Q: What is the target?

A: It is a DUF4939 domain-containing protein from the fungus Heterobasidion irregulare, or possibly one domain of that protein.

Q: The target's sequence is: MSGQASTFTDTPPTTVQSGRGKVKLPDNYTGDHIESQKFMLQCLLLFTAESDRYKTDQDKISLVLSCMRYGTAGAWVENFLLKSVGVDPPTDLGTWMNFLAKFRLQFRETGKTNKA

The starting design, a 90-residue minibinder, is: MSRKERLKRRIADAARQLSLLDAGGGGDPEAIDRKKDRLFDIGGRIHDLLDEENAEFDPDDPEDIAIAAMIDSLFLQFMRSLERLARAAR

The two are predicted to dock like this:
Amino acid sequence: MSGQASTFTDTPPTTVQSGRGKVKLPDNYTGDHIESQKFMLQCLLLFTAESDRYKTDQDKISLVLSCMRYGTAGAWVENFLLKSVGVDPPTDLGTWMNFLAKFRLQFRETGKTNKA
Amino acid sequence: MSRKERLKRRIADAARQLSLLDAGGGGDPEAIDRKKDRLFDIGGRIHDLLDEENAEFDPDDPEDIAIAAMIDSLFLQFMRSLERLARAAR
Repeated sequence: MSGQASTFTDTPPTTVQSGRGKVKLPDNYTGDHIESQKFMLQCLLLFTAESDRYKTDQDKISLVLSCMRYGTAGAWVENFLLKSVGVDPPTDLGTWMNFLAKFRLQFRETGKTNKA
Repeated sequence: MSRKERLKRRIADAARQLSLLDAGGGGDPEAIDRKKDRLFDIGGRIHDLLDEENAEFDPDDPEDIAIAAMIDSLFLQFMRSLERLARAAR
């Protein structure tokens, strides 16, 4: 590659990818109900793009929890972990579908009607 | 065609694409990869729909409330399609 094209060779993203290329981690979710569905969709897109990393329900739930570090979301996560694991060794966070239902009840189903 | 009519069409089109993807066969690895690519693309469309709906949502407009409900149904359908694909990949 010569001339102007050299810069593109040095900088071409090694994006492998269209469907399953590297995807950014979701933005941190603090509990804003209007943003809850977009946040969850970002998680779902990540799971689709990197399905080899997020194979189990526990992997998926753990990723979502790690993105809910502050605000109302962070407080909810702390309470969820205390109830679900009790102590460090327990690793059963339940099923993905049950987790998603709890998330949507807390952050989606009240938020749309409360935002005016 | 109005912006809200275009949004409704895009929602219906995404739902139709999910239904077609779910109906398609193929348990071989390449077919599953193609379905994952299609789901990622449809998910990107849903993400764009959420951005557009959130940007101009008027809680006093019944049409905006209806569109939000349509997007909610589409999101649930997308989750079900992901689960079906995960079962097929096992």

Where do they meet?

A: Helices 2 and 3 of the binder lie across a mostly helical site. The target offers a hydrophobic patch that includes M40, L41, L44, L45 and L100, bordered by polar Q37 and positively charged R20, K38, R104 and R108. Every structure and binding effect described here is a computational prediction, not a measurement.

Q: With the starting design as the baseline, do H47W and L76E together do anything to binding?

A: Yes, they are predicted to weaken it. The binder's H47, on helix 2, rests against the target's K38 and L41 and hydrogen-bonds to Q42. Its L76, on helix 3, leans on the target's R104. The candidate has no reliable placement, so its new contacts are unknown. Tryptophan may be too bulky, or glutamate may be a poor substitute for greasy packing, but either mutation could be responsible.

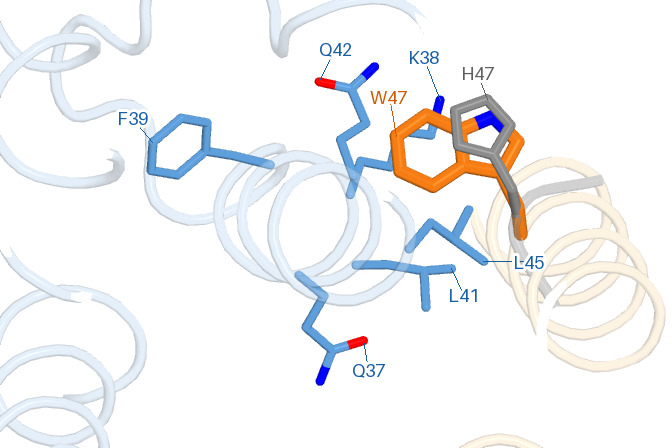
H47W near the target's K38, L41 and Q42, with the old side chain in gray, the new one in orange and target residues in blue. Dashes in these pictures mark polar contacts in a single prediction; the description keeps to bonds found in a majority of the models.

Q: Will F40N let the binder engage the target more strongly?

A: No, less strongly, by prediction. The binder's F40, on helix 2, covers the target's V23, L45, T48 and A49. With asparagine there, the binding arrangement becomes uncertain. A small polar amide probably cannot replace a broad ring on this largely nonpolar surface.

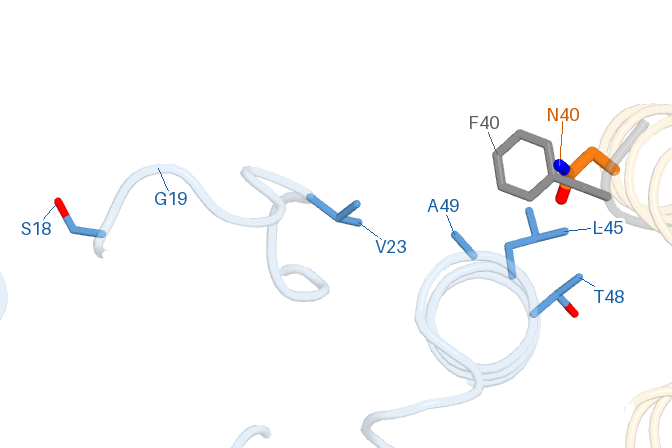
F40N with the target's V23, L45, T48 and A49.

Q: Suppose G44L and A68Q were introduced. What would happen to binding?

A: It would likely improve, and this candidate becomes the baseline. The contacts do little to explain why. Binder position 44, on helix 2, only grazes the target's L45 before and after, as position 68, on helix 3, does R108 and K112. Elsewhere, the binder's F40 gains contact with the target's R20, while its D72 loses a salt bridge to R104. Leucine favors a helix more than glycine does, which might help, but neither mutation is tested alone.

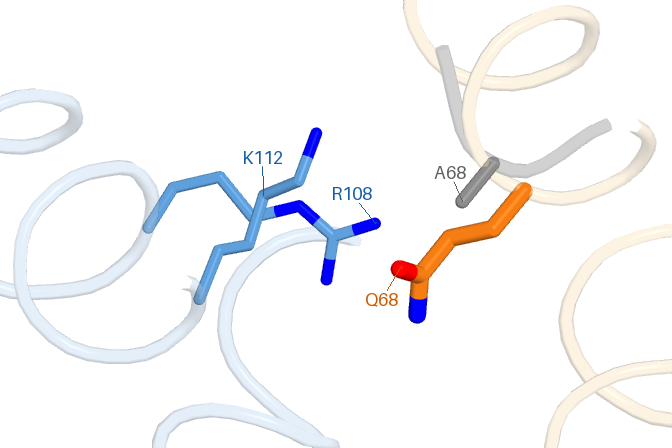
A68Q beside the target's R108 and K112.

Q: Do K36P and Q68S do anything to binding at all?

A: Yes, they are predicted to weaken it greatly. The binder's K36, on helix 2, hydrogen-bonds to the target's S51, whereas proline just brushes T48. The new serine gains hydrogen bonds to the target's R108 and K112, and the binder's D72 recovers its bridge to R104, yet these do not compensate. Proline lacks the backbone hydrogen a helix needs, making it the likelier culprit, though that is an inference.

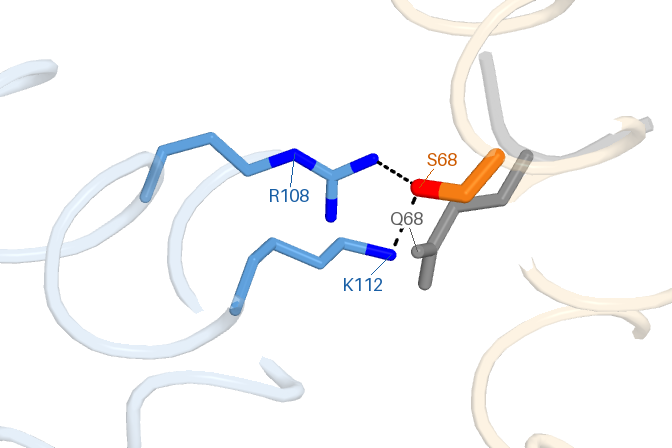
Q68S beside the target's R108 and K112.

Q: Will H47F alone let the binder engage more strongly?

A: No, it is expected to engage far less strongly. Histidine's contacts with the target's K38, L41 and Q42 give way to an uncertain docking position. Phenylalanine cannot hydrogen-bond through its side chain. Taken with the earlier tryptophan candidate, this suggests that a larger, greasier ring suits this partly polar spot poorly.

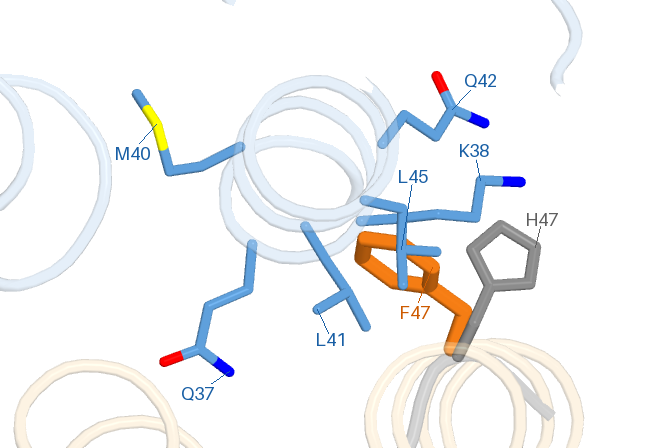
H47F near the target's K38, L41 and Q42, with the candidate overlaid on the baseline's pose.

Q: Suppose the binder carried D37L and N54Y. What would happen?

A: Binding would probably weaken. Both lie on helix 2. D37 forms a salt bridge with the target's R20, while leucine finds no lasting partner. N54 touches the target's I34 and hydrogen-bonds to its backbone; tyrosine does likewise and adds a bond to the backbone of E35. The cost could come from exposed leucine or bulky tyrosine, and the lost bridge may or may not matter.

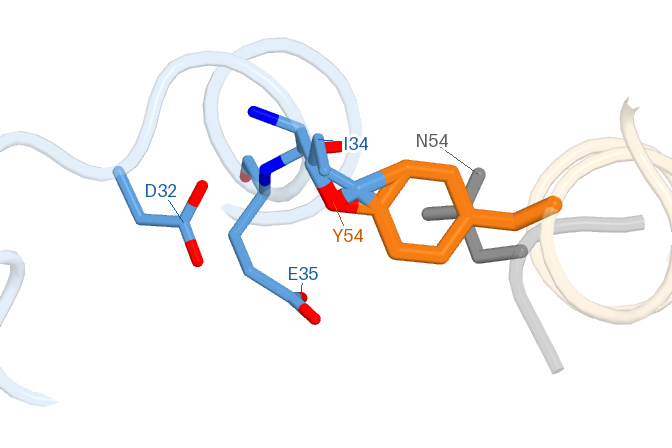
N54Y with the target's D32, I34 and E35.

Q: Do G43Y, F75V and F78Y together affect binding?

A: Yes, the prediction is a severe weakening, with no dependable pose. The binder's G43, on helix 2, sits just off the target's L41 and L45. On helix 3, F75 contacts the target's Q37, M40, L41, L44 and R104, and F78 contacts L41 and L44. Tyrosine may crowd the space glycine leaves, valine may fall short, and a hydroxyl at 78 may be unwelcome among leucines. Their effects cannot be separated.

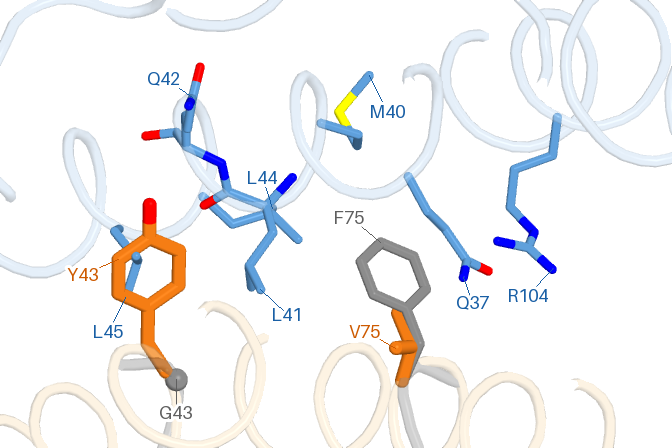
F75V and G43Y near the target's M40, L41, L44 and L45, with the candidate overlaid on the baseline's pose.

Q: Will L7R, G43A and E83D give stronger engagement?

A: No, much weaker engagement is predicted, and the candidate's position on the target is unclear. The binder's L7, on helix 1, stays clear of the target, so arginine there might act through the fold. Alanine adds a methyl close to the target's L41 and L45, and aspartate shortens E83, which reaches from helix 3 to the target's M97. Both candidates that enlarge G43 fare badly, hinting at tight space, but both carry other mutations.

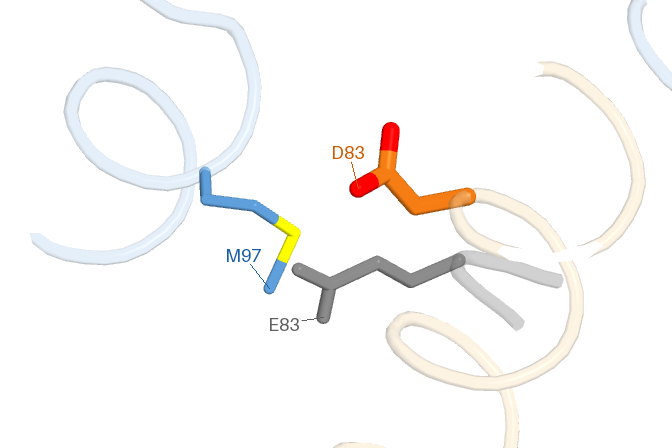
E83D beside the target's M97.

Q: Suppose E83P were introduced by itself. What would happen to binding?

A: It would probably weaken sharply. Glutamate lies against the target's M97, while proline hardly reaches it. The binder's D72 also shifts from the target's K112 toward R104 and R108. Lost packing, a distorted helix 3, or both could account for the drop.

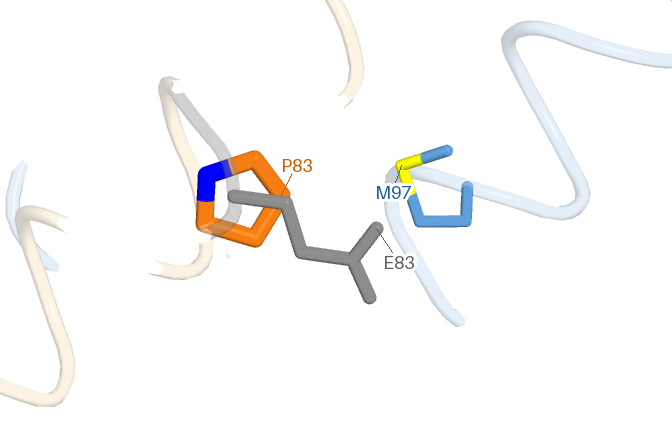
E83P beside the target's M97.

Q: Does N54V do anything to binding at all?

A: Not really, it is predicted to be neutral, so the baseline stays. Valine keeps the contact with the target's I34 but gives up asparagine's hydrogen bond to that residue's backbone. The bond appears dispensable.

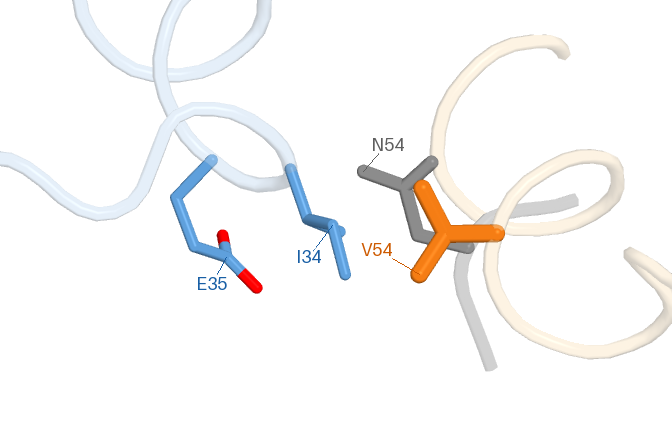
N54V with the target's I34 and E35.

Q: Will F75M let the binder engage the target more strongly?

A: Yes, more strongly in the prediction, and this is the new baseline. Methionine keeps phenylalanine's contacts with the target's Q37, M40 and L41 but drops L44 and R104. The binder's D72 now pairs with the target's R104 in place of K112, and its N54 leaves I34. A slimmer, flexible hydrophobic side chain may fit better and give R104 room to meet the aspartate. With just one mutation, the credit belongs to F75M.

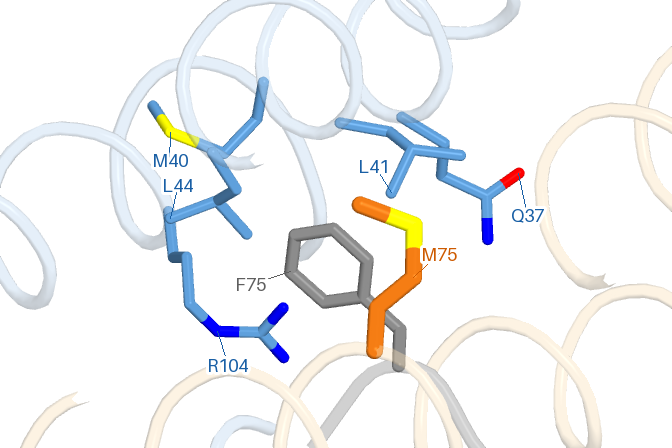
F75M among the target's Q37, M40, L41, L44 and R104.

Q: Suppose Q68N, I71H and F78L were made, all on helix 3. What then?

A: Binding would probably weaken. In this baseline, the binder's Q68 has a backbone-mediated hydrogen bond with the target's Q37, and asparagine bonds to both Q37 and R108. Position 71 only skims Q37 either way. The binder's F78 presses on the target's L44, whereas leucine merely grazes L41. Losing that hydrophobic contact is a plausible cause, though it is not isolated.

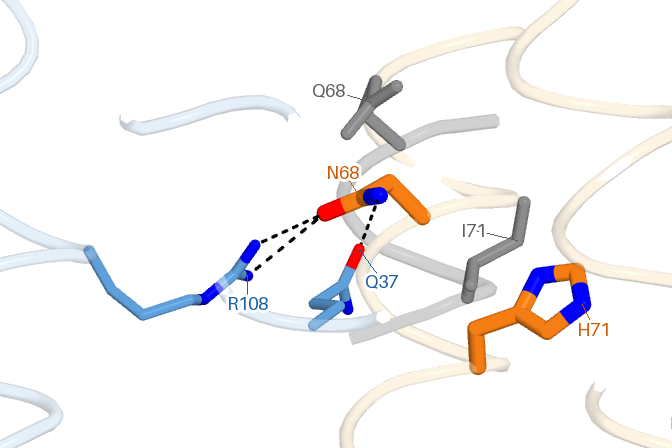
Q68N and I71H with the target's Q37 and R108.

Q: Do L39N, Q68H and L76T change binding?

A: Yes, they are computed to weaken it a great deal. The binder's L39, on helix 2, touches the target's T48, and asparagine loses that contact. Histidine retains the backbone-mediated bond with Q37, while threonine trades leucine's packing against R104 for a hydrogen bond. The binder also moves, gaining contacts with the target's I34 and Q42 as its L82 leaves T48. Replacing both leucines with polar residues may cost more than the new bonds return.

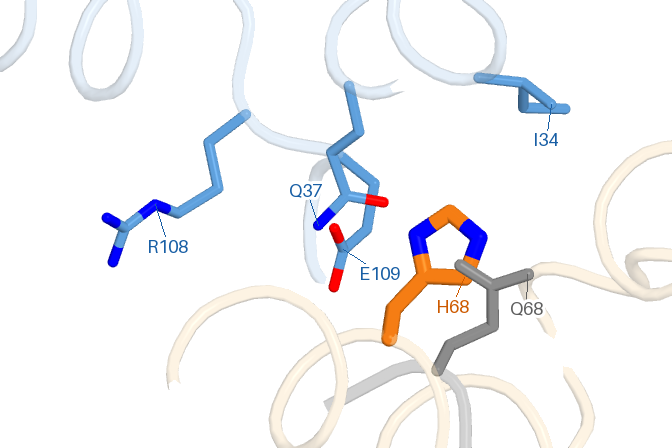
Q68H with the target's I34, Q37, R108 and E109.

Q: Will F57Y make the binder engage more strongly?

A: No, about as strongly, by prediction, and it is not kept. This binder loop position has no persistent target contact with either ring, so the added hydroxyl presumably has little to act on.

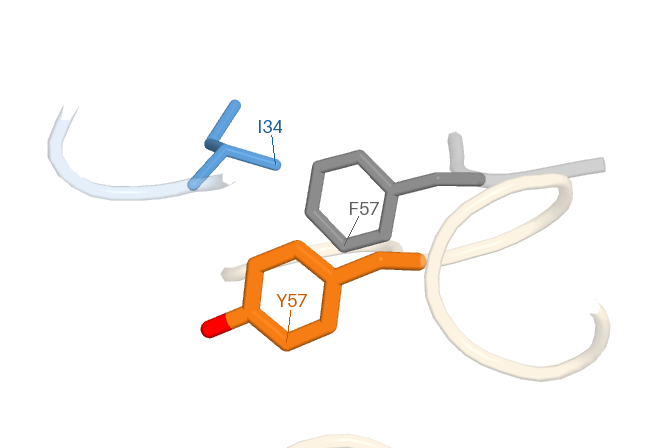
F57Y with the target's I34.

Q: Suppose D37Q, H47R and M79I were introduced. What would happen to binding?

A: It would likely improve, and the candidate becomes the baseline. On helix 3, isoleucine keeps methionine's contacts with the target's L44 and L100 and adds M97. Arginine lies against the target's L41 as histidine does, its flexible chain perhaps offering packing with a polar tip. Glutamine gives up aspartate's salt bridge to R20, so that bridge appears not to be essential. The extra hydrophobic contact is an appealing explanation, but the gain belongs to the group.

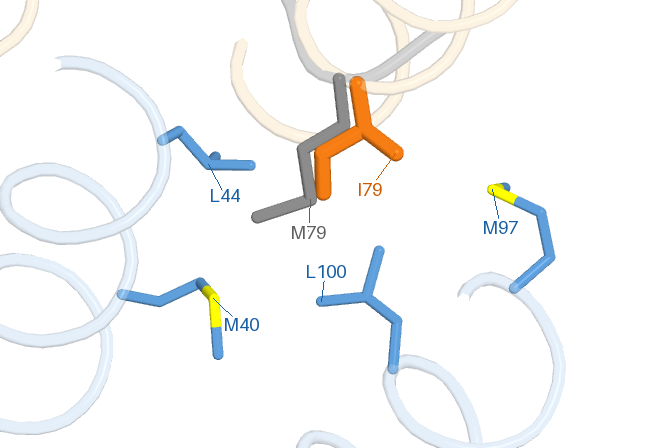
M79I among the target's M40, L44, M97 and L100.

Q: Do F40N and L76I do anything to binding in this baseline?

A: Yes, they are predicted to weaken it drastically. Where phenylalanine covers the target's V23, L45, T48 and A49, asparagine only brushes L45 and T48. Isoleucine loosens the contact with the target's R104, and the binder's E83 leaves M97. F40N is also unfavorable alone, so it probably contributes, though L76I may add to the loss.

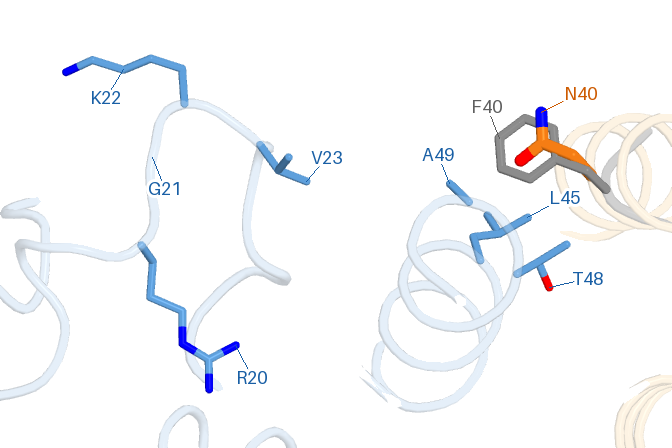
F40N with the target's V23, L45, T48 and A49.

Q: Which design is best overall?

A: The one carrying D37Q, G44L, H47R, A68Q, F75M and M79I, which is predicted to bind far better than the start, with a confidently modelled interface.

Its sequence is: MSRKERLKRRIADAARQLSLLDAGGGGDPEAIDRKKQRLFDIGLRIRDLLDEENAEFDPDDPEDIAIQAMIDSLMLQFIRSLERLARAAR

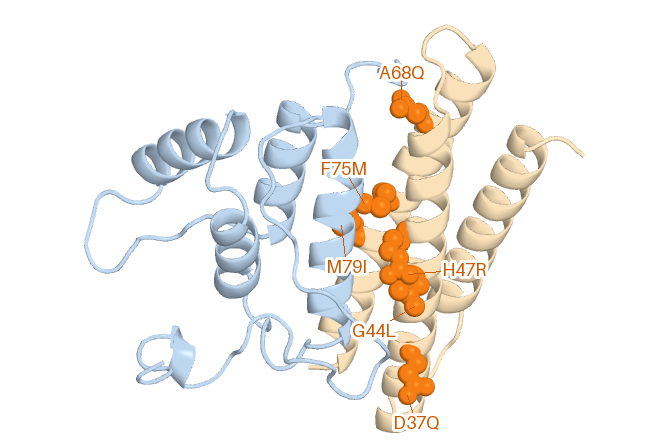
The final complex, with the target in pale blue, the binder in pale orange and side chains that differ from the start as orange spheres.

Q: What does this target want from a binder?

A: The predictions favor hydrophobic coverage from both helices. On the binder's helix 2, F40 supplies a broad ring over the target's V23, L45, T48 and A49, while L44 meets L45, and I46, R47 and L50 gather around L41. On helix 3, flexible methionine is preferred to phenylalanine at 75. The binder's F78, I79 and L82 surround the target's L44, with L76 against R104 and E83 against M97.

Polar partners line the rim: the binder's D51 pairs with the target's K38, D72 with R104 and R108, and K36 with S51. Binder positions 54 and 57 tolerate the modest single changes tried.

The predictions most clearly disfavor asparagine at 40, phenylalanine at 47 and proline at 83. Evidence from combined mutations also cautions against proline at 36, enlarging G43, and replacing L39, L76 or F78. Above all, they favor preserving hydrophobic fit and intact helices over collecting extra hydrogen bonds.